User: What surface of the Nostoc HNH endonuclease does this 89-residue minibinder cover?

Target: MTKVFILDANQEPLYPVRISHARLLLSQGKATVFQRYPFTIILKESLSNLKLEQLGFKIHPSIKIIRNS

Starting binder: MSEEDRLSNLLRELVYNAAKVRHKGERASRREIMRVFRRLRRGQRKYSRKLRIARRRGDRRLAREIRGMLRVAKIAKRNFIRKFGLKDQ

Predicted starting complex, target first:
Amino acid sequence: MTKVFILDANQEPLYPVRISHARLLLSQGKATVFQRYPFTIILKESLSNLKLEQLGFKIHPSIKIIRNS
Amino acid sequence: MSEEDRLSNLLRELVYNAAKVRHKGERASRREIMRVFRRLRRGQRKYSRKLRIARRRGDRRLAREIRGMLRVAKIAKRNFIRKFGLKDQ
């Protein structure tokens, strides 16, 4: 189980991401560590649905980000 | 499955459901909003109780994990309250 909790800059919880994706966001300077236990990152920017796609997230029709909101 | 894993899975569900209803915004029914809010409250209370138990047992590693989970649960609840103008008790 390698999912990481993620918050946007307004501390809104987003759908948890794989550890590899969290590391990528950190290395790109797009996120910082919010807490280690459980590992949680926080994005430097507040995100809309469109911006989430620009960061390379693939939004599926599950409970994650919705394009028209 | 360990207790930590069960509590982590619960947190993932709480975050998912809160995000789903939050993104619906005004399209979300009052029934959906209140269901998620009650789950967030129950979840926060559960993490608070589990944290006290872990501390009493001297399980510092589990307590540290639960404390972090409680922090995320509180954030999710606070943001949900703010989005929908709910009363926090």

Expert: It covers a patch of strands and loops. Binder helix 1 lies against target K3, F5 and the loop running from E12 to P16, while helix 3 meets target F34, Q35, Y37 and P38 and reaches Q11 and E12. All structures and binding changes here are computed rather than measured, reflecting how a model rates each variant's interface.

User: What does the first round, binder R12→V, do?

Expert: The modelled interface improves greatly. On helix 1, arginine rests against target K3, F5 and P16. Valine keeps those contacts and adds target I63. The pose also shifts, bringing binder V15 against target F5 and P16, and binder V72 against F5. A compact, nonpolar side chain probably lets the helices settle onto this hydrophobic patch, and it removes a positive charge near target K3. V12 is carried forward.

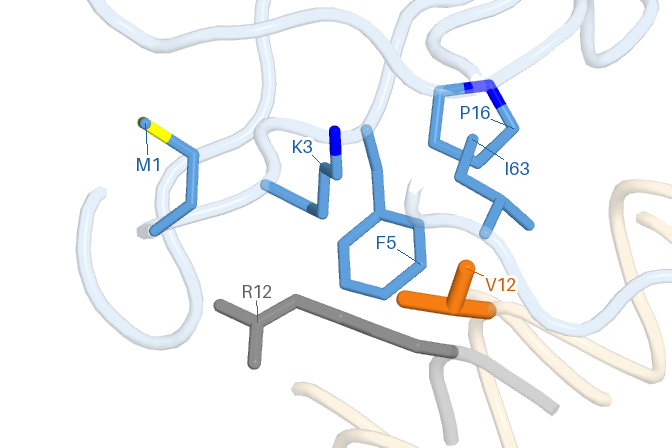
R12→V beside target M1, K3, F5, P16 and I63, with the old side chain gray, the new one orange and target residues blue. These views use one predicted model apiece and draw its polar contacts as dashes; the discussion ignores those that don't recur across predictions.

User: What about E65→Q in helix 3?

Expert: Predicted binding is unchanged from the best design so far. Both side chains lie against target Y37, so that contact does not seem to need a negative charge. E65 stays.

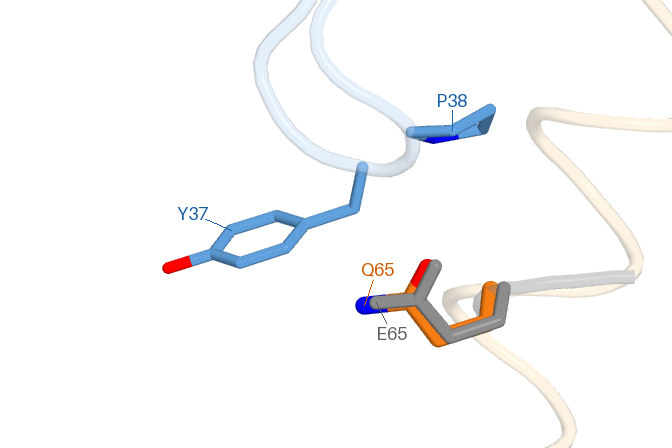
E65→Q with target Y37 and P38.

User: And R39→S in helix 2?

Expert: It ranks about the same and is not kept. Neither arginine nor serine makes a lasting contact with the target.

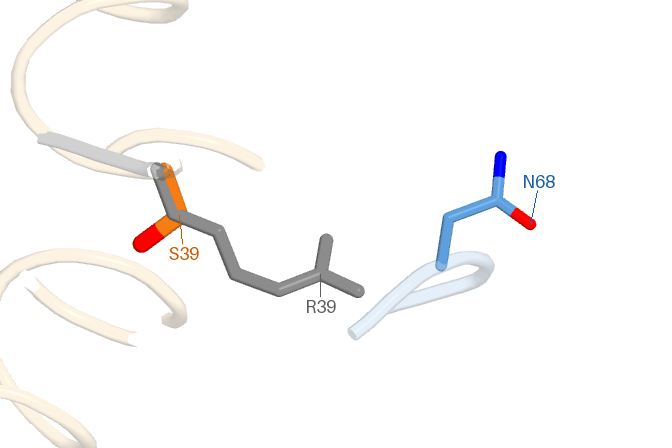
R39→S with target N68.

User: How does I75→E fare?

Expert: The calculation strongly disfavors it. In the best design so far, this helix 3 isoleucine nestles against target L7, P13 and F34. With glutamate, the model cannot place the binder reliably, so there are no new contacts to interpret. The likely cost is burying a charge among nonpolar side chains. I75 remains.

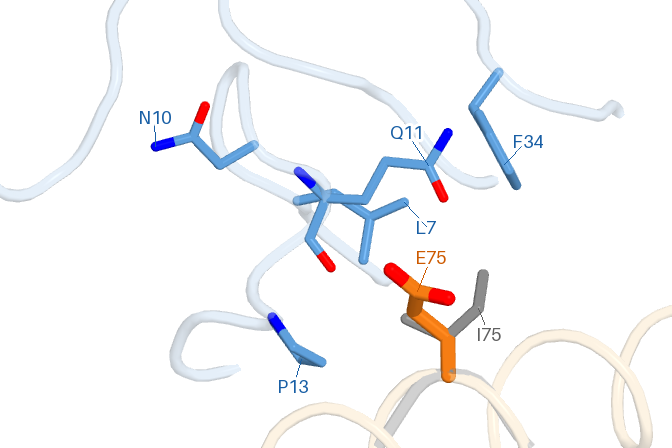
I75→E laid onto the earlier design's pose, with target L7, N10, Q11, P13 and F34.

User: What happens with G68→T?

Expert: Predicted binding is sharply reduced. This helix 3 glycine makes a backbone hydrogen bond to target Q35, whereas the threonine variant has no dependable docked arrangement. Having no side chain probably lets glycine approach closely, where a branched residue would crowd the target. G68 is retained.

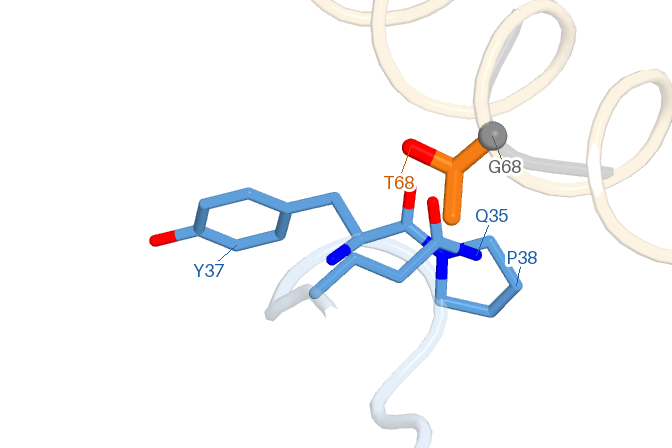
G68→T superimposed on the earlier design's pose, with target Q35, Y37 and P38.

User: What does R39→T give?

Expert: The ranking hardly moves. Threonine, like the arginine that stays in place, finds no consistent partner on the target.

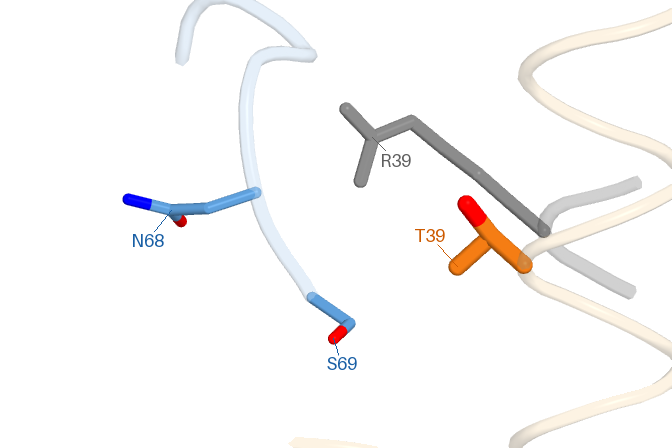
R39→T with target N68 and S69.

User: And R39→Q?

Expert: It is expected to leave affinity about the same. Glutamine does not engage the target steadily either. Elsewhere, binder K20 comes against target Y15 without evident benefit, so R39 stays.

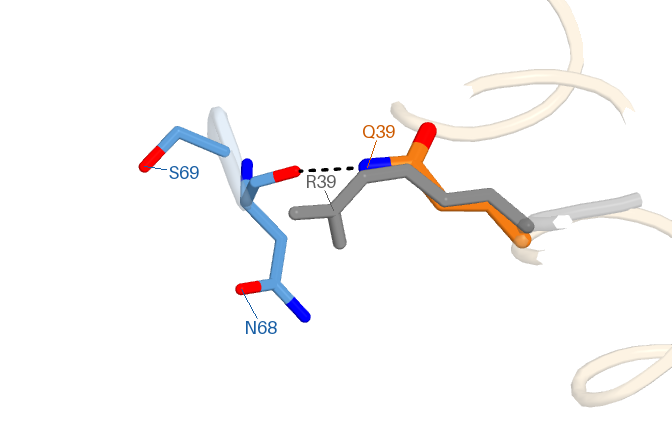
R39→Q with target N68 and S69.

User: How does Y16→I in helix 1 compare?

Expert: It ranks level with the best design so far. Tyrosine touches target Y15 and I59, while isoleucine touches target Y15 and P16. Binder I75 also gains a contact with target Q11, and binder V72 loses its contact with target F5. These exchanges may offset one another, and the substitution is not adopted.

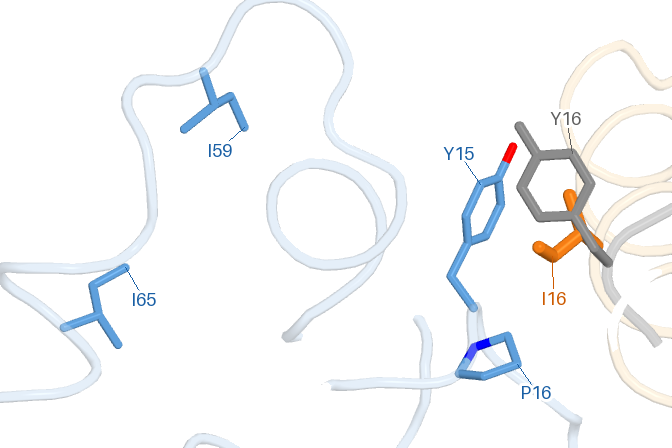
Y16→I with target Y15, P16, I59 and I65.

User: What about L11→K?

Expert: The modelled interface deteriorates severely. Leucine on helix 1 sits against the ring of target F5, and with lysine the binder's placement becomes uncertain. A charged tip is presumably a poor match for that aromatic surface. L11 is kept.

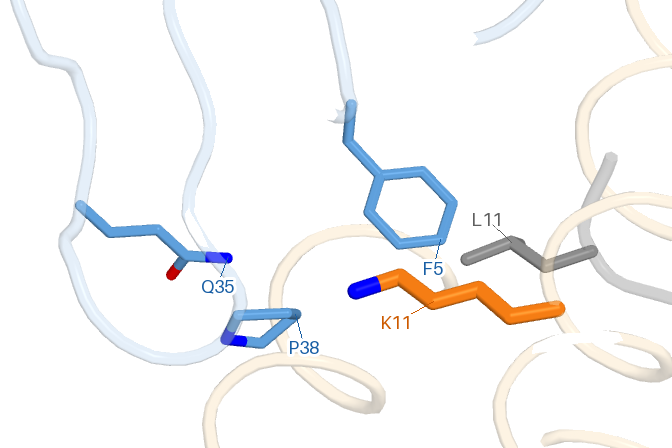
L11→K laid onto the earlier design's pose, with target F5, Q35 and P38.

User: What follows from E13→D?

Expert: Predicted binding holds steady. The helix 1 glutamate only grazes target I65 and R67, and the shorter aspartate has no stable contact, so there was probably little to lose. Binder K20 again meets target Y15. E13 stays.

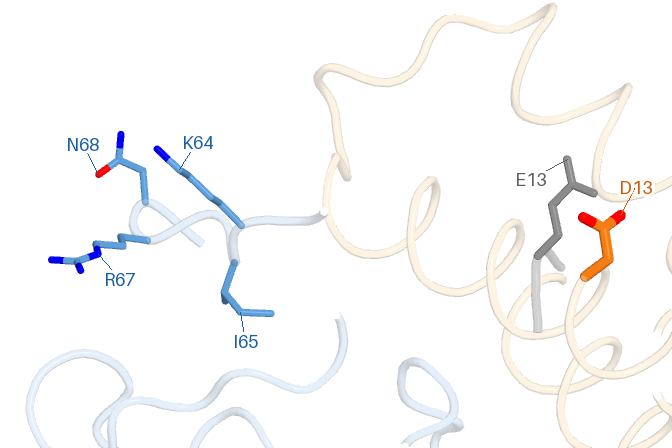
E13→D with target K64, I65, R67 and N68.

User: How does the round with A19→V go?

Expert: This design ranks better. Alanine on helix 1 reaches only target Y15, while valine spans target P13, L14 and Y15. Its extra methyl groups appear to fill space along the loop with nonpolar surface. V19 joins V12 in the best design so far.

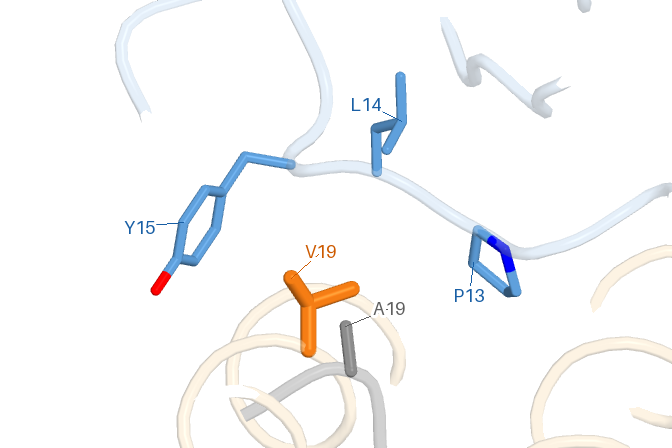
A19→V with target P13, L14 and Y15.

User: What does Y16→F do on that background?

Expert: The calculation has no real preference. Either ring lies against target Y15, suggesting that the binder tyrosine's hydroxyl adds little. Y16 remains.

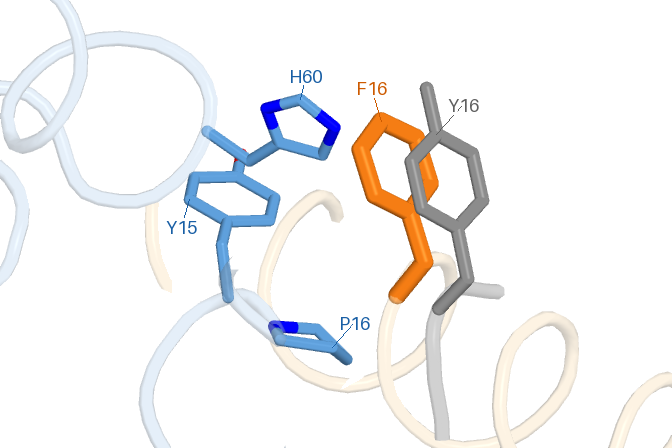
Y16→F with target Y15, P16 and H60.

User: And V19→L?

Expert: It is expected to reduce affinity greatly. Leucine touches target P13, L14 and Y15 just as valine does, but other contacts change. Binder R22 trades its hydrogen bond to the backbone of target P13 for a salt bridge with target E12, and binder V72 leaves target F5. Leucine may be too long for the space, disturbing how the binder sits, while alanine underfills it. V19 is retained.

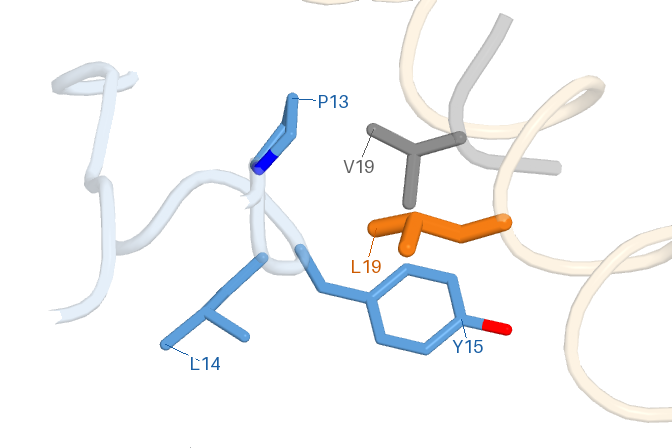
V19→L with target P13, L14 and Y15.

User: How about I75→L?

Expert: Predicted binding is essentially unchanged. Leucine keeps isoleucine's contacts with target L7 and F34 but not with P13. Set beside the glutamate result, this suggests that nonpolar character matters more here than exact shape. I75 stays.

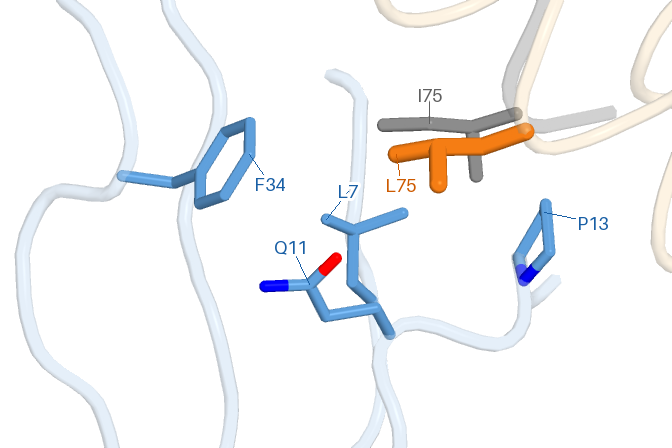
I75→L with target L7, Q11, P13 and F34.

User: What comes of R71→N in helix 3?

Expert: It is neither favored nor disfavored. Arginine leans on target F34, whereas asparagine hydrogen bonds to target Q35, and binder I75 loses touch with target P13. The polar bond may make up for the lost packing. R71 is kept.

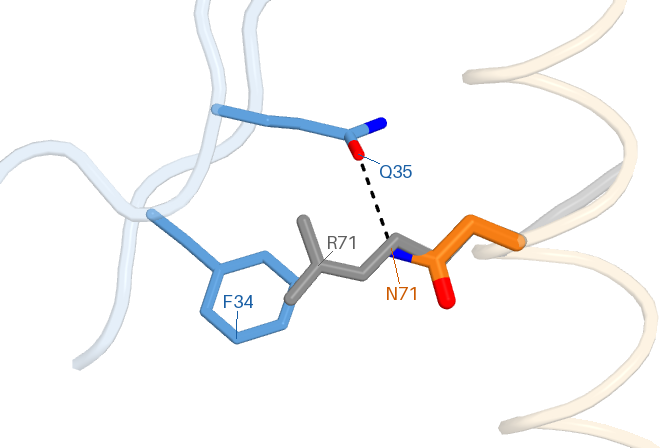
R71→N with target F34 and Q35.

User: And R22→K in helix 1?

Expert: The modelled interface rates about the same, so R22 stays. Arginine's hydrogen bond to the backbone of target P13 gives way to a salt bridge between lysine and target E12. A similar exchange accompanies V19→L, so the exchange alone probably does not explain that variant's large drop.

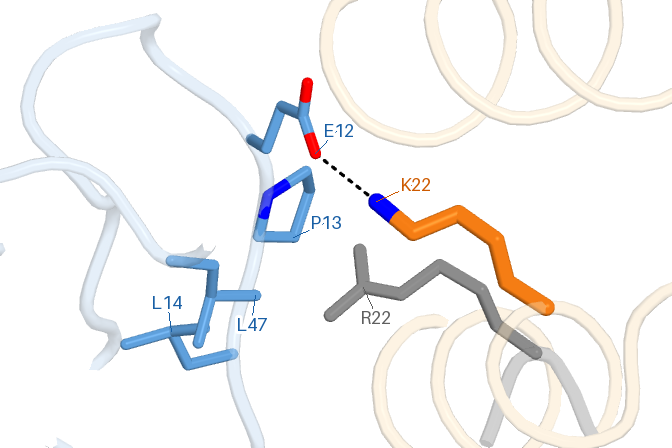
R22→K with target E12, P13, L14 and L47.

User: What is the effect of Y16→N?

Expert: Expected affinity is much the same. Where tyrosine rests on target Y15, asparagine only brushes target Y15 and P16, and binder I75 loses its contact with target P13. The contacts do not explain why this costs so little, but position 16 apparently needs no ring. The substitution is not carried forward.

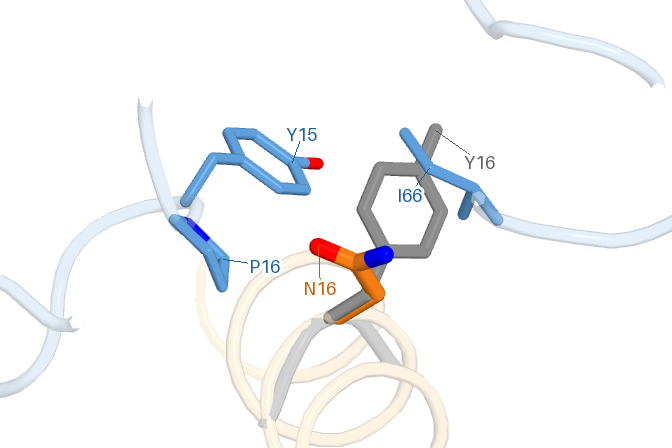
Y16→N with target Y15, P16 and I66, the old binder laid onto the new pose.

User: What about R64→E?

Expert: It ranks alongside the best design so far and is not adopted. The helix 3 arginine lies against target Y37, which glutamate only skims, while binder Y16 picks up target I63. Tolerance of a charge reversal suggests that position 64 contributes little electrostatically.

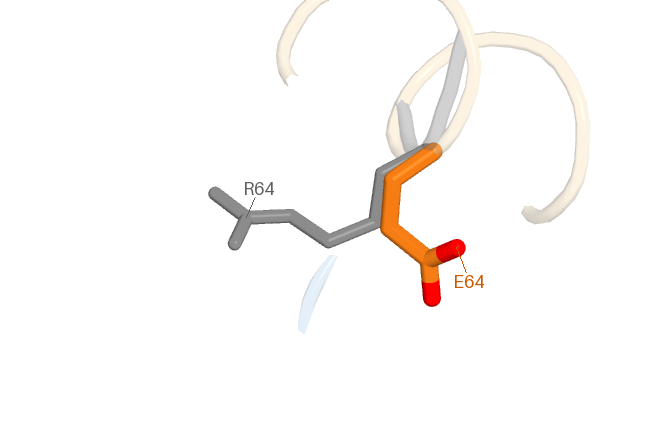
R64→E with the old binder laid onto the new pose and no target residue near enough to draw.

User: Which design is best overall?

Expert: The one carrying R12→V and A19→V. It ranks far better than the start, and its interface is predicted with confidence.

Final binder: MSEEDRLSNLLVELVYNAVKVRHKGERASRREIMRVFRRLRRGQRKYSRKLRIARRRGDRRLAREIRGMLRVAKIAKRNFIRKFGLKDQ

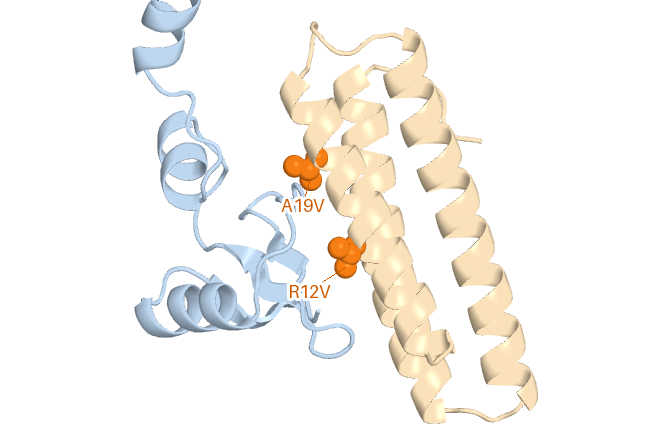
The whole final complex, with the target pale blue, the binder pale orange and the side chains from R12→V and A19→V as orange spheres.

User: So what does this target want from a binder?

Expert: The predictions favor closely fitted nonpolar side chains on binder helices 1 and 3. Binder L11, V12, V15 and V72 gather around target F5, although positions 15 and 72 are never varied. Along target P13 to Y15, binder position 19 favors valine over both alanine and leucine. Binder position 75 takes isoleucine or leucine against target L7 and F34, and position 68 favors glycine beside target Q35.

Binder positions 13, 16, 22, 39, 64, 65 and 71 tolerate the substitutions tried, with no predicted gain. The things to avoid, by these calculations, are charged side chains at binder positions 11, 12 and 75, and extra bulk where the fit appears tight, as with threonine at 68 or leucine at 19.